Researcher: A phenylalanine on one of the target's helices stands out at this site, ringed by hydrophobic side chains from a nanobody. The target is the MPN domain of UPF0758 protein CA_C1241 from Clostridium acetobutylicum.

Target sequence: KITSPKEAANLVMEQLRSFNKEHLYVIMLNTKNIVIKISDVSVGSLNSSIVHPREVYVEPILKHAASIILCHNHPSGDPKPSNEDLNITKRLYECSKFIGIELLDHIIIGDGIYISLKEEGLL

Starting nanobody: QLQLVESGGGLVQAGGSLRLSCTASGSADIMGWFRQGPGKEREFVAVIFVDIGLTYYVDSVKGRFTISRDNAKNTLYLQMNSLKSEDTAVYYCAAMVFGPEGNKSYWGKGTRVTVSS

The predicted pose of the binder on its target:
Amino acid sequence: KITSPKEAANLVMEQLRSFNKEHLYVIMLNTKNIVIKISDVSVGSLNSSIVHPREVYVEPILKHAASIILCHNHPSGDPKPSNEDLNITKRLYECSKFIGIELLDHIIIGDGIYISLKEEGLL
Amino acid sequence: QLQLVESGGGLVQAGGSLRLSCTASGSADIMGWFRQGPGKEREFVAVIFVDIGLTYYVDSVKGRFTISRDNAKNTLYLQMNSLKSEDTAVYYCAAMVFGPEGNKSYWGKGTRVTVSS
């Protein structure tokens, strides 16, 4: 069960912090905020032309998720969001409103540290 | 500028069926139906990813409503079966077009569906 950005970050920190490329994880949650599944949906630098909303939302739809949390790492260890991170987040957030699966947060994982875009007012 | 025109609304008795149509003036990446009942906020009903045909529905209409699309006519459909009084609403067609500067949403003017008991 996930009730905070810290809990979400802790769940994926050790895997994501260790990658030498950017990986985008989708954490799928039910109505009780219990994790249904975590999927790795993209490898390589995140940008609007590579991360398609279909690839993010297909599995959450098939698994009947009520909500999702996005998590990705910065191999540099610095979780500061880039403009592309914000653009992708906005696109996926707008899609969530059409699809009816809530996007709760986007968490950027650095080296033992994280930033929650929701806590920063960027989601 | 994408234009969306709904049709097919009307009065129907509970348990009946109705098919809504929405003709689009161009292509979209996602299309869907929303509705606004009396005194309620607009709510999501159903969506289709145009390129792969993947669909998703709000729980209250699953098994009763079917969203579909005729690609050749740029027309979106909502087949509504086993209608209930709580389905009474203005139904809006909506579309989203993905772009490099962000997504754009387009909305129709709506078509009224009234389900009588």
């Amino acid at each position: 069960k996930i009730t905070s950005p810290k809990e979400a970050a802790n769940l994926v920190m050790e895997q994501l912090r260790s990658f030498n490329k950017e990986h985008l994880y989708v954490i799928m949650l039910n109505t009780k905020n219990i994790v249904i599944k975590i999927s790795d949906v993209s490898v390589g630098s995140l940008n609007s032309s590579i991360v398609h909303p279909r690839e993010v939302y297909v599995e959450p739809i098939l698994k009947h998720a009520a909500s999702i949390i996005l998590c990705h790492n910065h191999p540099s260890g610095d979780p500061k969001p880039s403009n592309e991170d914000l653009n992708i987040t906005k696109r996926l957030y707008e899609c969530s409103k059409f699809i009816g699966i809530e996007l709760l947060d986007h968490i950027i994982i650095g080296d033992g540290i994280y930033i929650s875009l929701k806590e920063e007012g960027l989601l | 500028q994408l234009q969306l025109v709904e049709s097919g609304g009307g009065l129907v008795q509970a348990g009946g069926s109705l098919r809504l149509s929405c003709t689009a003036s161009g292509s979209a990446d996602i299309m869907g139906w929303f509705r606004q009942g009396p005194g309620k906020e607009r709510e999501f009903v159903a969506v289709i990813f145009v390129d792969i045909g993947l669909t998703y529905y709000v729980d209250s209409v699953k098994g009763r409503f079917t969203i579909s699309r005729d690609n050749a006519k740029n027309t979106l459909y909502l087949q509504m079966n086993s209608l209930k009084s709580e389905d009474t609403a203005v139904y809006y067609c909506a579309a989203m077009v993905f772009g490099p500067e962000g997504n754009k949403s387009y909305w129709g003017k709506g078509t009224r569906v009234t389900v009588s008991s």

How do they meet?

Modeller: The structures and effects on binding all come from a prediction model, so they are plausible estimates, not measurements. Numbering runs sequentially along each chain, without an antibody scheme. That phenylalanine is target Phe98, surrounded by binder Ile30, Phe34, Val47, Ala94 and Met96. The binder's CDR2 region covers target Arg54, Val58 and Ile61, while its CDR3 loop reaches target Arg91.

Researcher: What do F49L, P100K and G102Y do together?

Modeller: Predicted affinity rises, and this mutant becomes the parent, the design that further edits build on. Binder Phe49 lies against target Arg54, Ile61 and Ile99; the smaller leucine keeps only Ile61. The new Lys100 and Tyr102 graze target Arg91, and binder Tyr56 gains a hydrogen bond to the backbone of target Ala65. No single edit can take the credit.

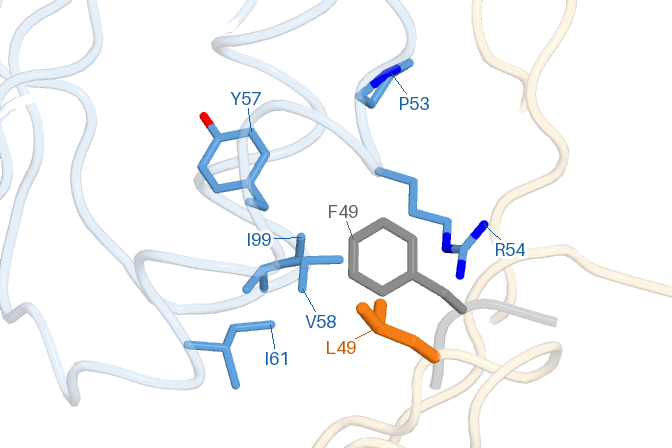
F49L beside target Pro53, Arg54, Val58, Ile61 and Ile99, with the old side chain gray, the new one orange and target residues blue. These views use one predicted model apiece and draw its polar contacts as dashes; the text goes by what most predictions agree on, which may be fewer bonds.

Researcher: What about L54Y, in CDR2?

Modeller: It is predicted to be severely damaging. Binder Leu54 fits against target Val58, Ile61 and Leu62, whereas the tyrosine mutant cannot be placed reliably on the target. This aliphatic patch may lack room for a ring, though there are no trustworthy new contacts to confirm that.

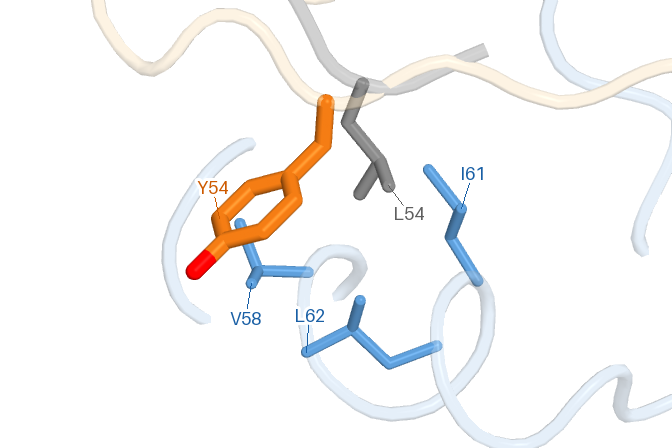
L54Y with target Val58, Ile61 and Leu62.

Researcher: And G99L, in CDR3?

Modeller: Predicted affinity is higher, so the edit is kept. Glycine and leucine both hydrogen-bond to target Arg91 through their backbone, and the binder's own Phe98 now also meets target Arg54. Leucine may help by restricting a flexible loop, since its side chain finds no partner.

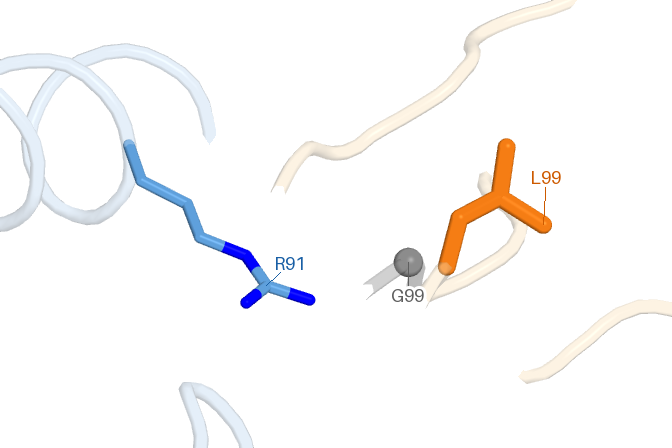
G99L with target Arg91.

Researcher: Suppose L99G, K100P and Y102S are combined.

Modeller: Predicted affinity falls, and the parent stays. Gly99 retains the backbone bond to target Arg91, but the one Lys100 makes in the parent disappears with proline. Ser102, like tyrosine, only brushes that arginine, and binder Asn103 stops resting against it. Together, the edits probably loosen the loop's hold there.

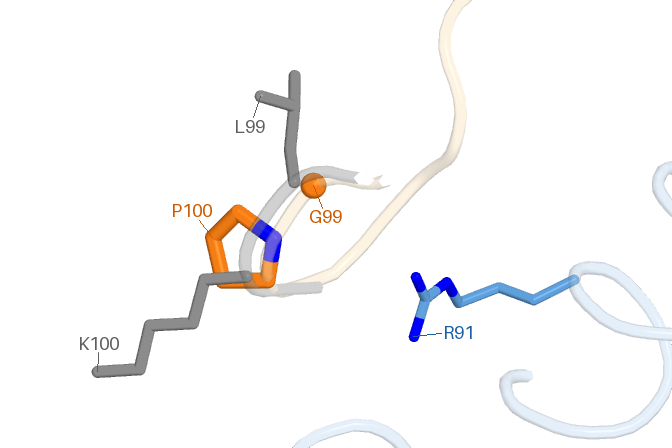
K100P and L99G with target Arg91.

Researcher: How does E101Y fare?

Modeller: It is predicted to be tolerated, with no gain, so Glu101 stays. Glutamate only skims target Ser48 and Arg91, and tyrosine adds just a glancing touch on target Asn87. The position appears peripheral.

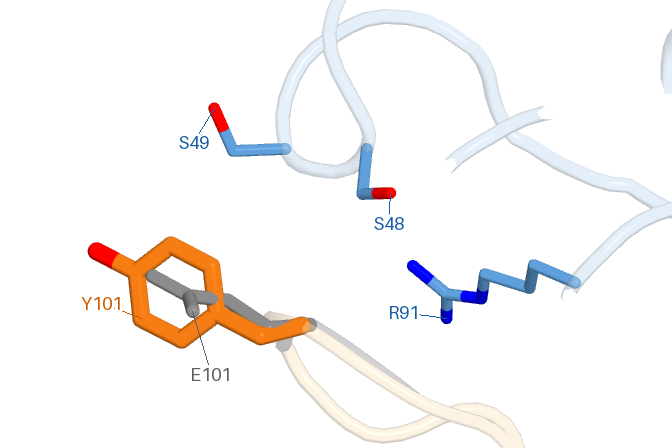
E101Y near target Ser48, Ser49 and Arg91.

Researcher: What does I52L do in CDR2?

Modeller: It is predicted to be advantageous and joins the parent. Both isomers sit against target Val58, while binder Leu54 loses its contact with target Ile61. Moving the side chain's branch point may ease the fit, but the contacts do not explain the gain.

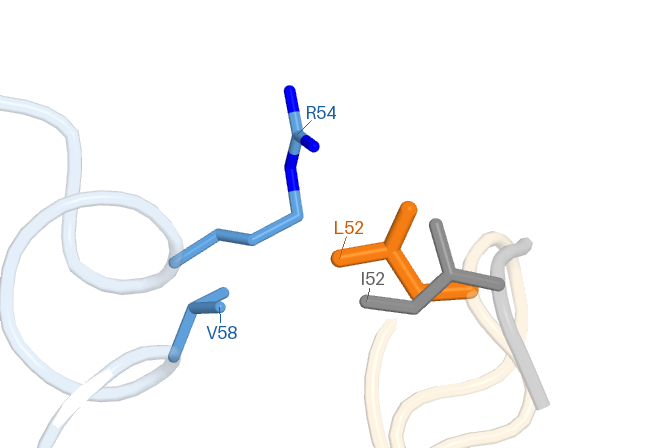
I52L with target Arg54 and Val58.

Researcher: And N103Y, in CDR3?

Modeller: Predicted affinity falls sharply. Binder Asn103 lies against target Arg91 and hydrogen-bonds to both its backbone and its side chain. Tyrosine spreads over target Pro53, Arg91 and Cys95 but makes neither bond. Added packing seems a poor exchange for a small, well-placed amide.

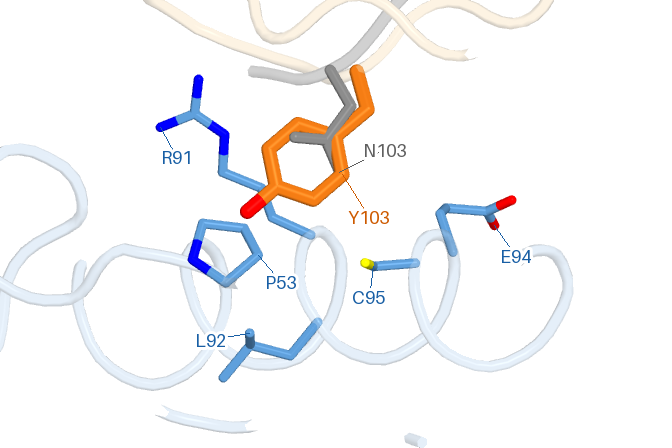
N103Y among target Pro53, Arg91, Leu92, Glu94 and Cys95.

Researcher: What happens with D51E?

Modeller: Predicted affinity is about the same, and the parent keeps Asp51. Either acid forms a salt bridge from CDR2 to target Arg54, whose long, flexible side chain can presumably accommodate the extra methylene.

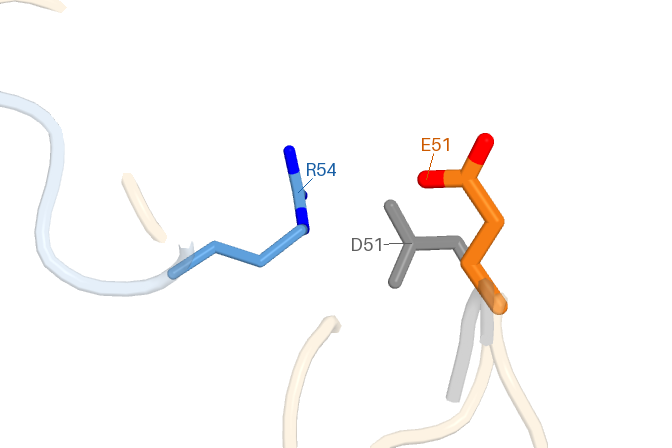
D51E with target Arg54.

Researcher: Take A95L, M96I and Y102E together.

Modeller: This mutant is predicted to be highly damaging. Binder Met96 spans target Cys95 and Phe98, but isoleucine reaches only Phe98, and binder Tyr56 loses target Gly100. Positions 95 and 102 remain in faint contact with target Phe98 and Arg91, respectively. Losing methionine's reach may matter, though a bulkier residue at 95 could also disturb the loop's base.

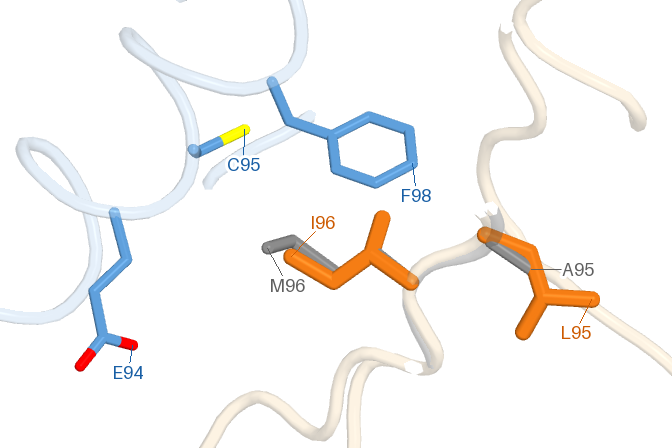
M96I and A95L with target Glu94, Cys95 and Phe98.

Researcher: What about Y102M alone?

Modeller: It is predicted to be tolerated but is not carried forward. Methionine, like tyrosine, hardly meets target Arg91, which suggests that the interface has little need for a ring here.

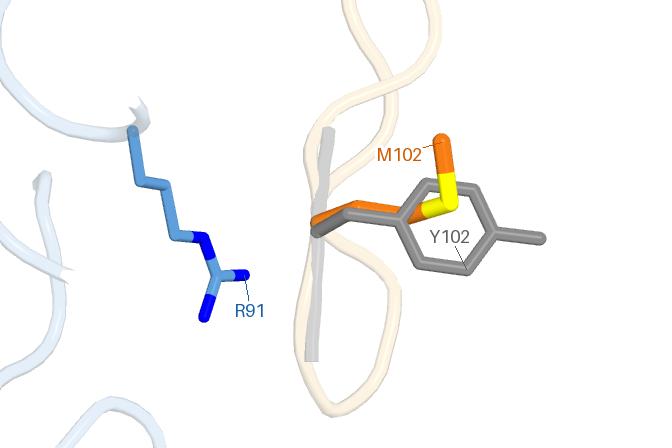
Y102M near target Arg91.

Researcher: How does I30A, in CDR1, turn out?

Modeller: Predicted affinity rises, making this the new parent. Isoleucine touches target Phe98 and Ile99, and alanine keeps only Phe98. Meanwhile binder Asp29 gains a salt bridge to target Arg54 and binder Val47 settles against target Phe98, although binder Phe98 leaves target Cys95. A smaller side chain may let its neighbours seat better.

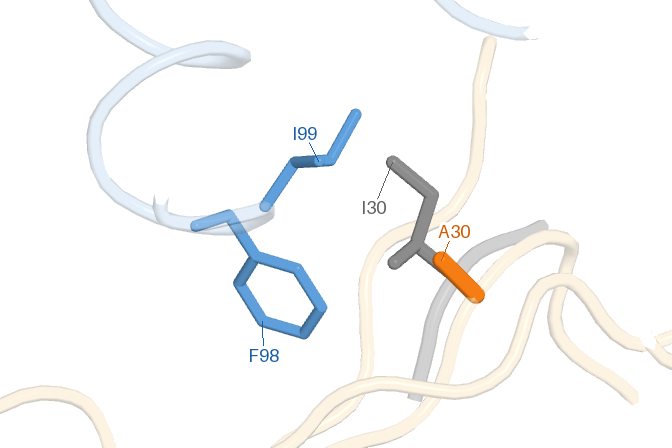
I30A with target Phe98 and Ile99.

Researcher: And L54W?

Modeller: Predicted affinity is far lower. Leucine in this parent contacts target Leu62, and tryptophan adds target Val58. Around it, binder Leu52 picks up target Arg54, binder Tyr56 trades target Ile61 for His64, and binder Asp29 loses its salt bridge. Taken with L54Y, this suggests that a large aromatic here displaces its neighbours.

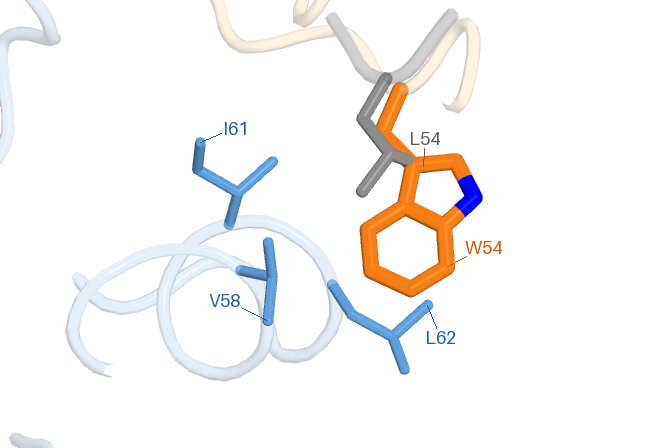
L54W with target Val58, Ile61 and Leu62.

Researcher: What does D51E do in the current parent?

Modeller: Again it is predicted to be tolerated, and Asp51 stays. This time, however, glutamate loses the salt bridge to target Arg54 and finds no lasting partner. Binder Asp29 now pairs with that arginine too, which may make the loss affordable.

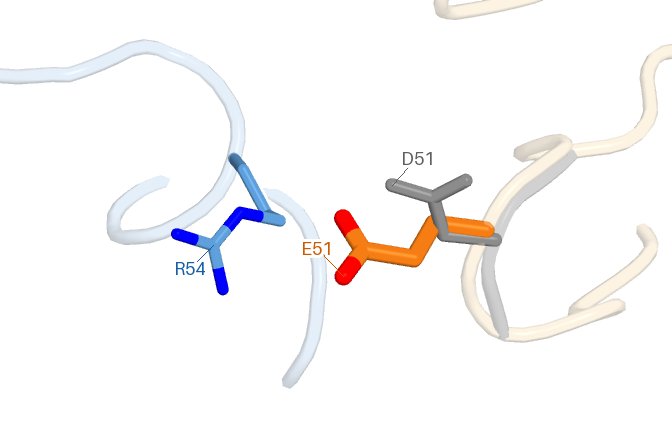
D51E near target Arg54.

Researcher: How about K100E, E101N and Y102E together?

Modeller: Predicted affinity hardly moves, so the parent stands. Glu100 keeps the backbone bond to target Arg91, and Glu102 adds another. Asn101 gives up the hydrogen bond that Glu101 makes to target Ser49 in this parent, while binder Asn103 gains one to target Glu94. These changes may offset each other, or each may count for little.

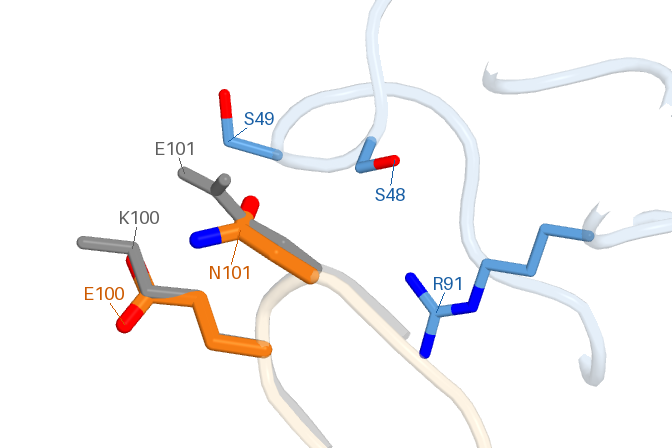
K100E and E101N with target Ser48, Ser49 and Arg91.

Researcher: What comes of G32M, T55I and M96L?

Modeller: The combination is predicted to be damaging. Binder Met32 presses on target Phe98, which glycine scarcely reaches, and binder Ser105 joins it, but binder Ala30 and Val47 lose that ring. Leu96 keeps target Phe98 without reaching Cys95, and position 55 stays marginal to target Ile61. New contacts from binder Tyr56 to target His64 and binder Asn103 to target Glu94 evidently do not compensate. Crowding or the loss of Met96 could be responsible.

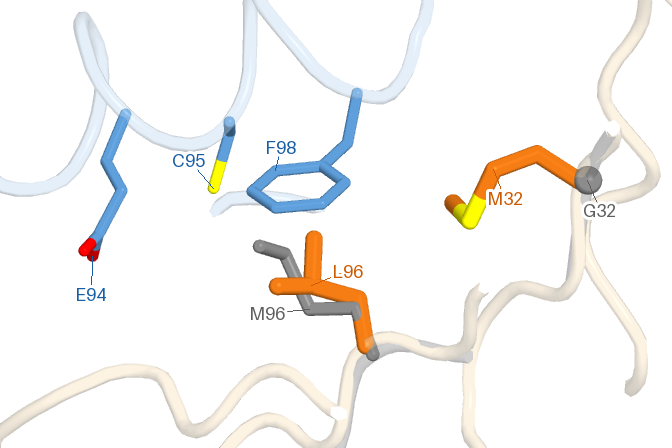
M96L and G32M with target Glu94, Cys95 and Phe98.

Researcher: And M96F by itself?

Modeller: Predicted affinity is lower. Phenylalanine contacts target Cys95 and Phe98 just as methionine does, yet binder Asp29 loses its salt bridge to target Arg54, and binder Glu101 its bond to target Ser49. Touching the same residues is apparently not enough. A flexible, unbranched chain may fit best, which would also agree with the isoleucine and leucine mutants.

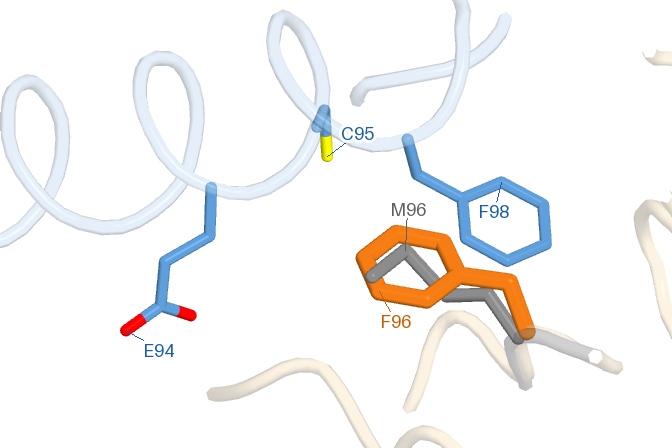
M96F with target Glu94, Cys95 and Phe98.

Researcher: What about A94V, E101D and N103S?

Modeller: Predicted affinity falls steeply. Val94 meets target Phe98 as alanine does, but Asp101 loses target Ser49, and Ser103 loses asparagine's hydrogen bonds to target Arg91. Binder Phe44 and Tyr56 also come away from target Phe98 and Gly100, respectively. Given N103Y, losing Asn103 is the likeliest cause, though this mutant does not isolate it.

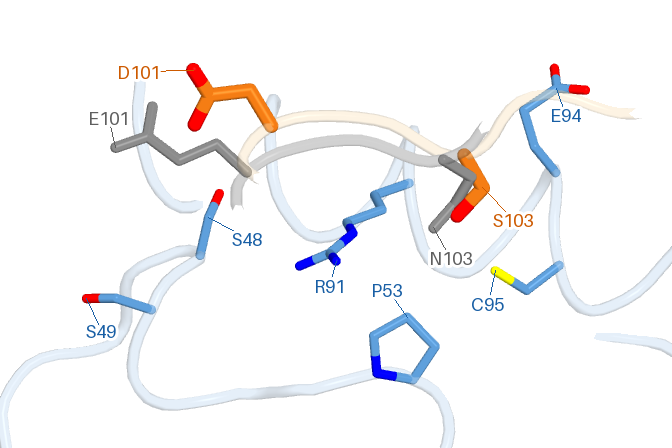
N103S and E101D with target Ser48, Ser49, Pro53, Arg91, Glu94 and Cys95.

Researcher: How does E101Q compare with the parent?

Modeller: Predicted affinity is essentially unchanged, and Glu101 remains. Glutamine keeps the hydrogen bond to target Ser49, so that bond seems not to need a charge. Binder Tyr102 gains a backbone bond to target Arg91 and binder Asn103 a bond to target Glu94, while binder Asp29 loses its salt bridge.

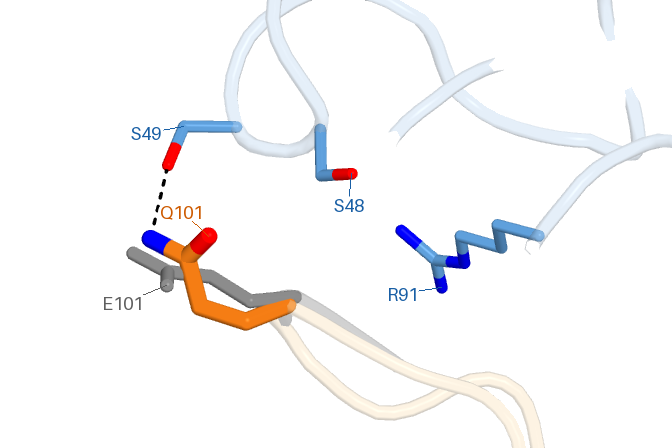
E101Q with target Ser48, Ser49 and Arg91.

Researcher: And K100E on its own?

Modeller: The charge reversal is predicted to be tolerated, without displacing the parent. Lysine and glutamate both bond to target Arg91 through the backbone, which probably explains why the side chain's charge matters so little.

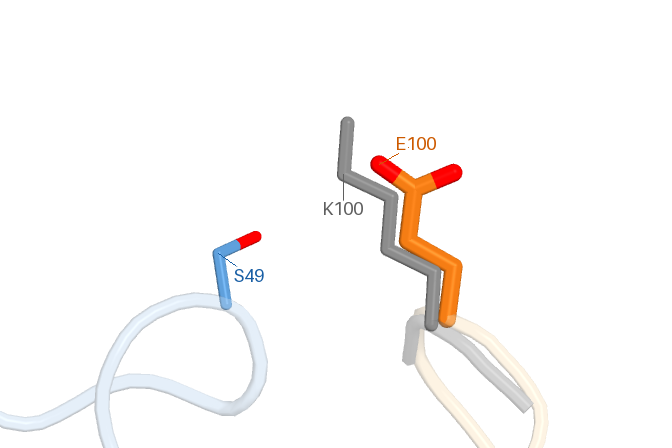
K100E near target Ser49.

Researcher: Which design is best overall?

Modeller: The parent carrying I30A, F49L, I52L, G99L, P100K and G102Y. Its predicted affinity is far higher than the starting nanobody's, and its interface is modelled with confidence.

Final sequence: QLQLVESGGGLVQAGGSLRLSCTASGSADAMGWFRQGPGKEREFVAVILVDLGLTYYVDSVKGRFTISRDNAKNTLYLQMNSLKSEDTAVYYCAAMVFLKEYNKSYWGKGTRVTVSS

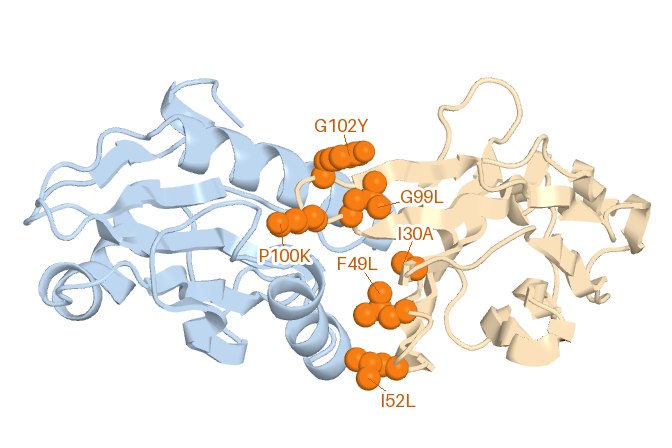
The whole final complex, with the target pale blue, the binder pale orange and side chains that differ from the start as orange spheres.

Researcher: So what does this target want from a binder?

Modeller: The predictions favor a snug hydrophobic cradle for target Phe98, built from binder Ala30, Phe34, Phe44, Val47, Ala94 and Met96, with a small residue at 30 and flexible methionine at 96. Alongside it, binder leucines 49, 52 and 54 cover target Ile61, Val58 and Leu62, respectively, and binder Tyr56 adds packing and a bond to the backbone of target Ala65.

The target's arginines take polar partners. Arg54 pairs with binder Asp29 and Asp51, although either bridge appears dispensable on its own. Arg91 is held by binder Asn103 and the backbone at 99 and 100, with leucine preferred over glycine at 99. Binder positions 100 to 102 accept varied side chains and charges, though proline at 100 is suspect. The predictions argue against large aromatics at binder 54, against replacing Met96, and against trading Asn103's hydrogen bonds for bulk.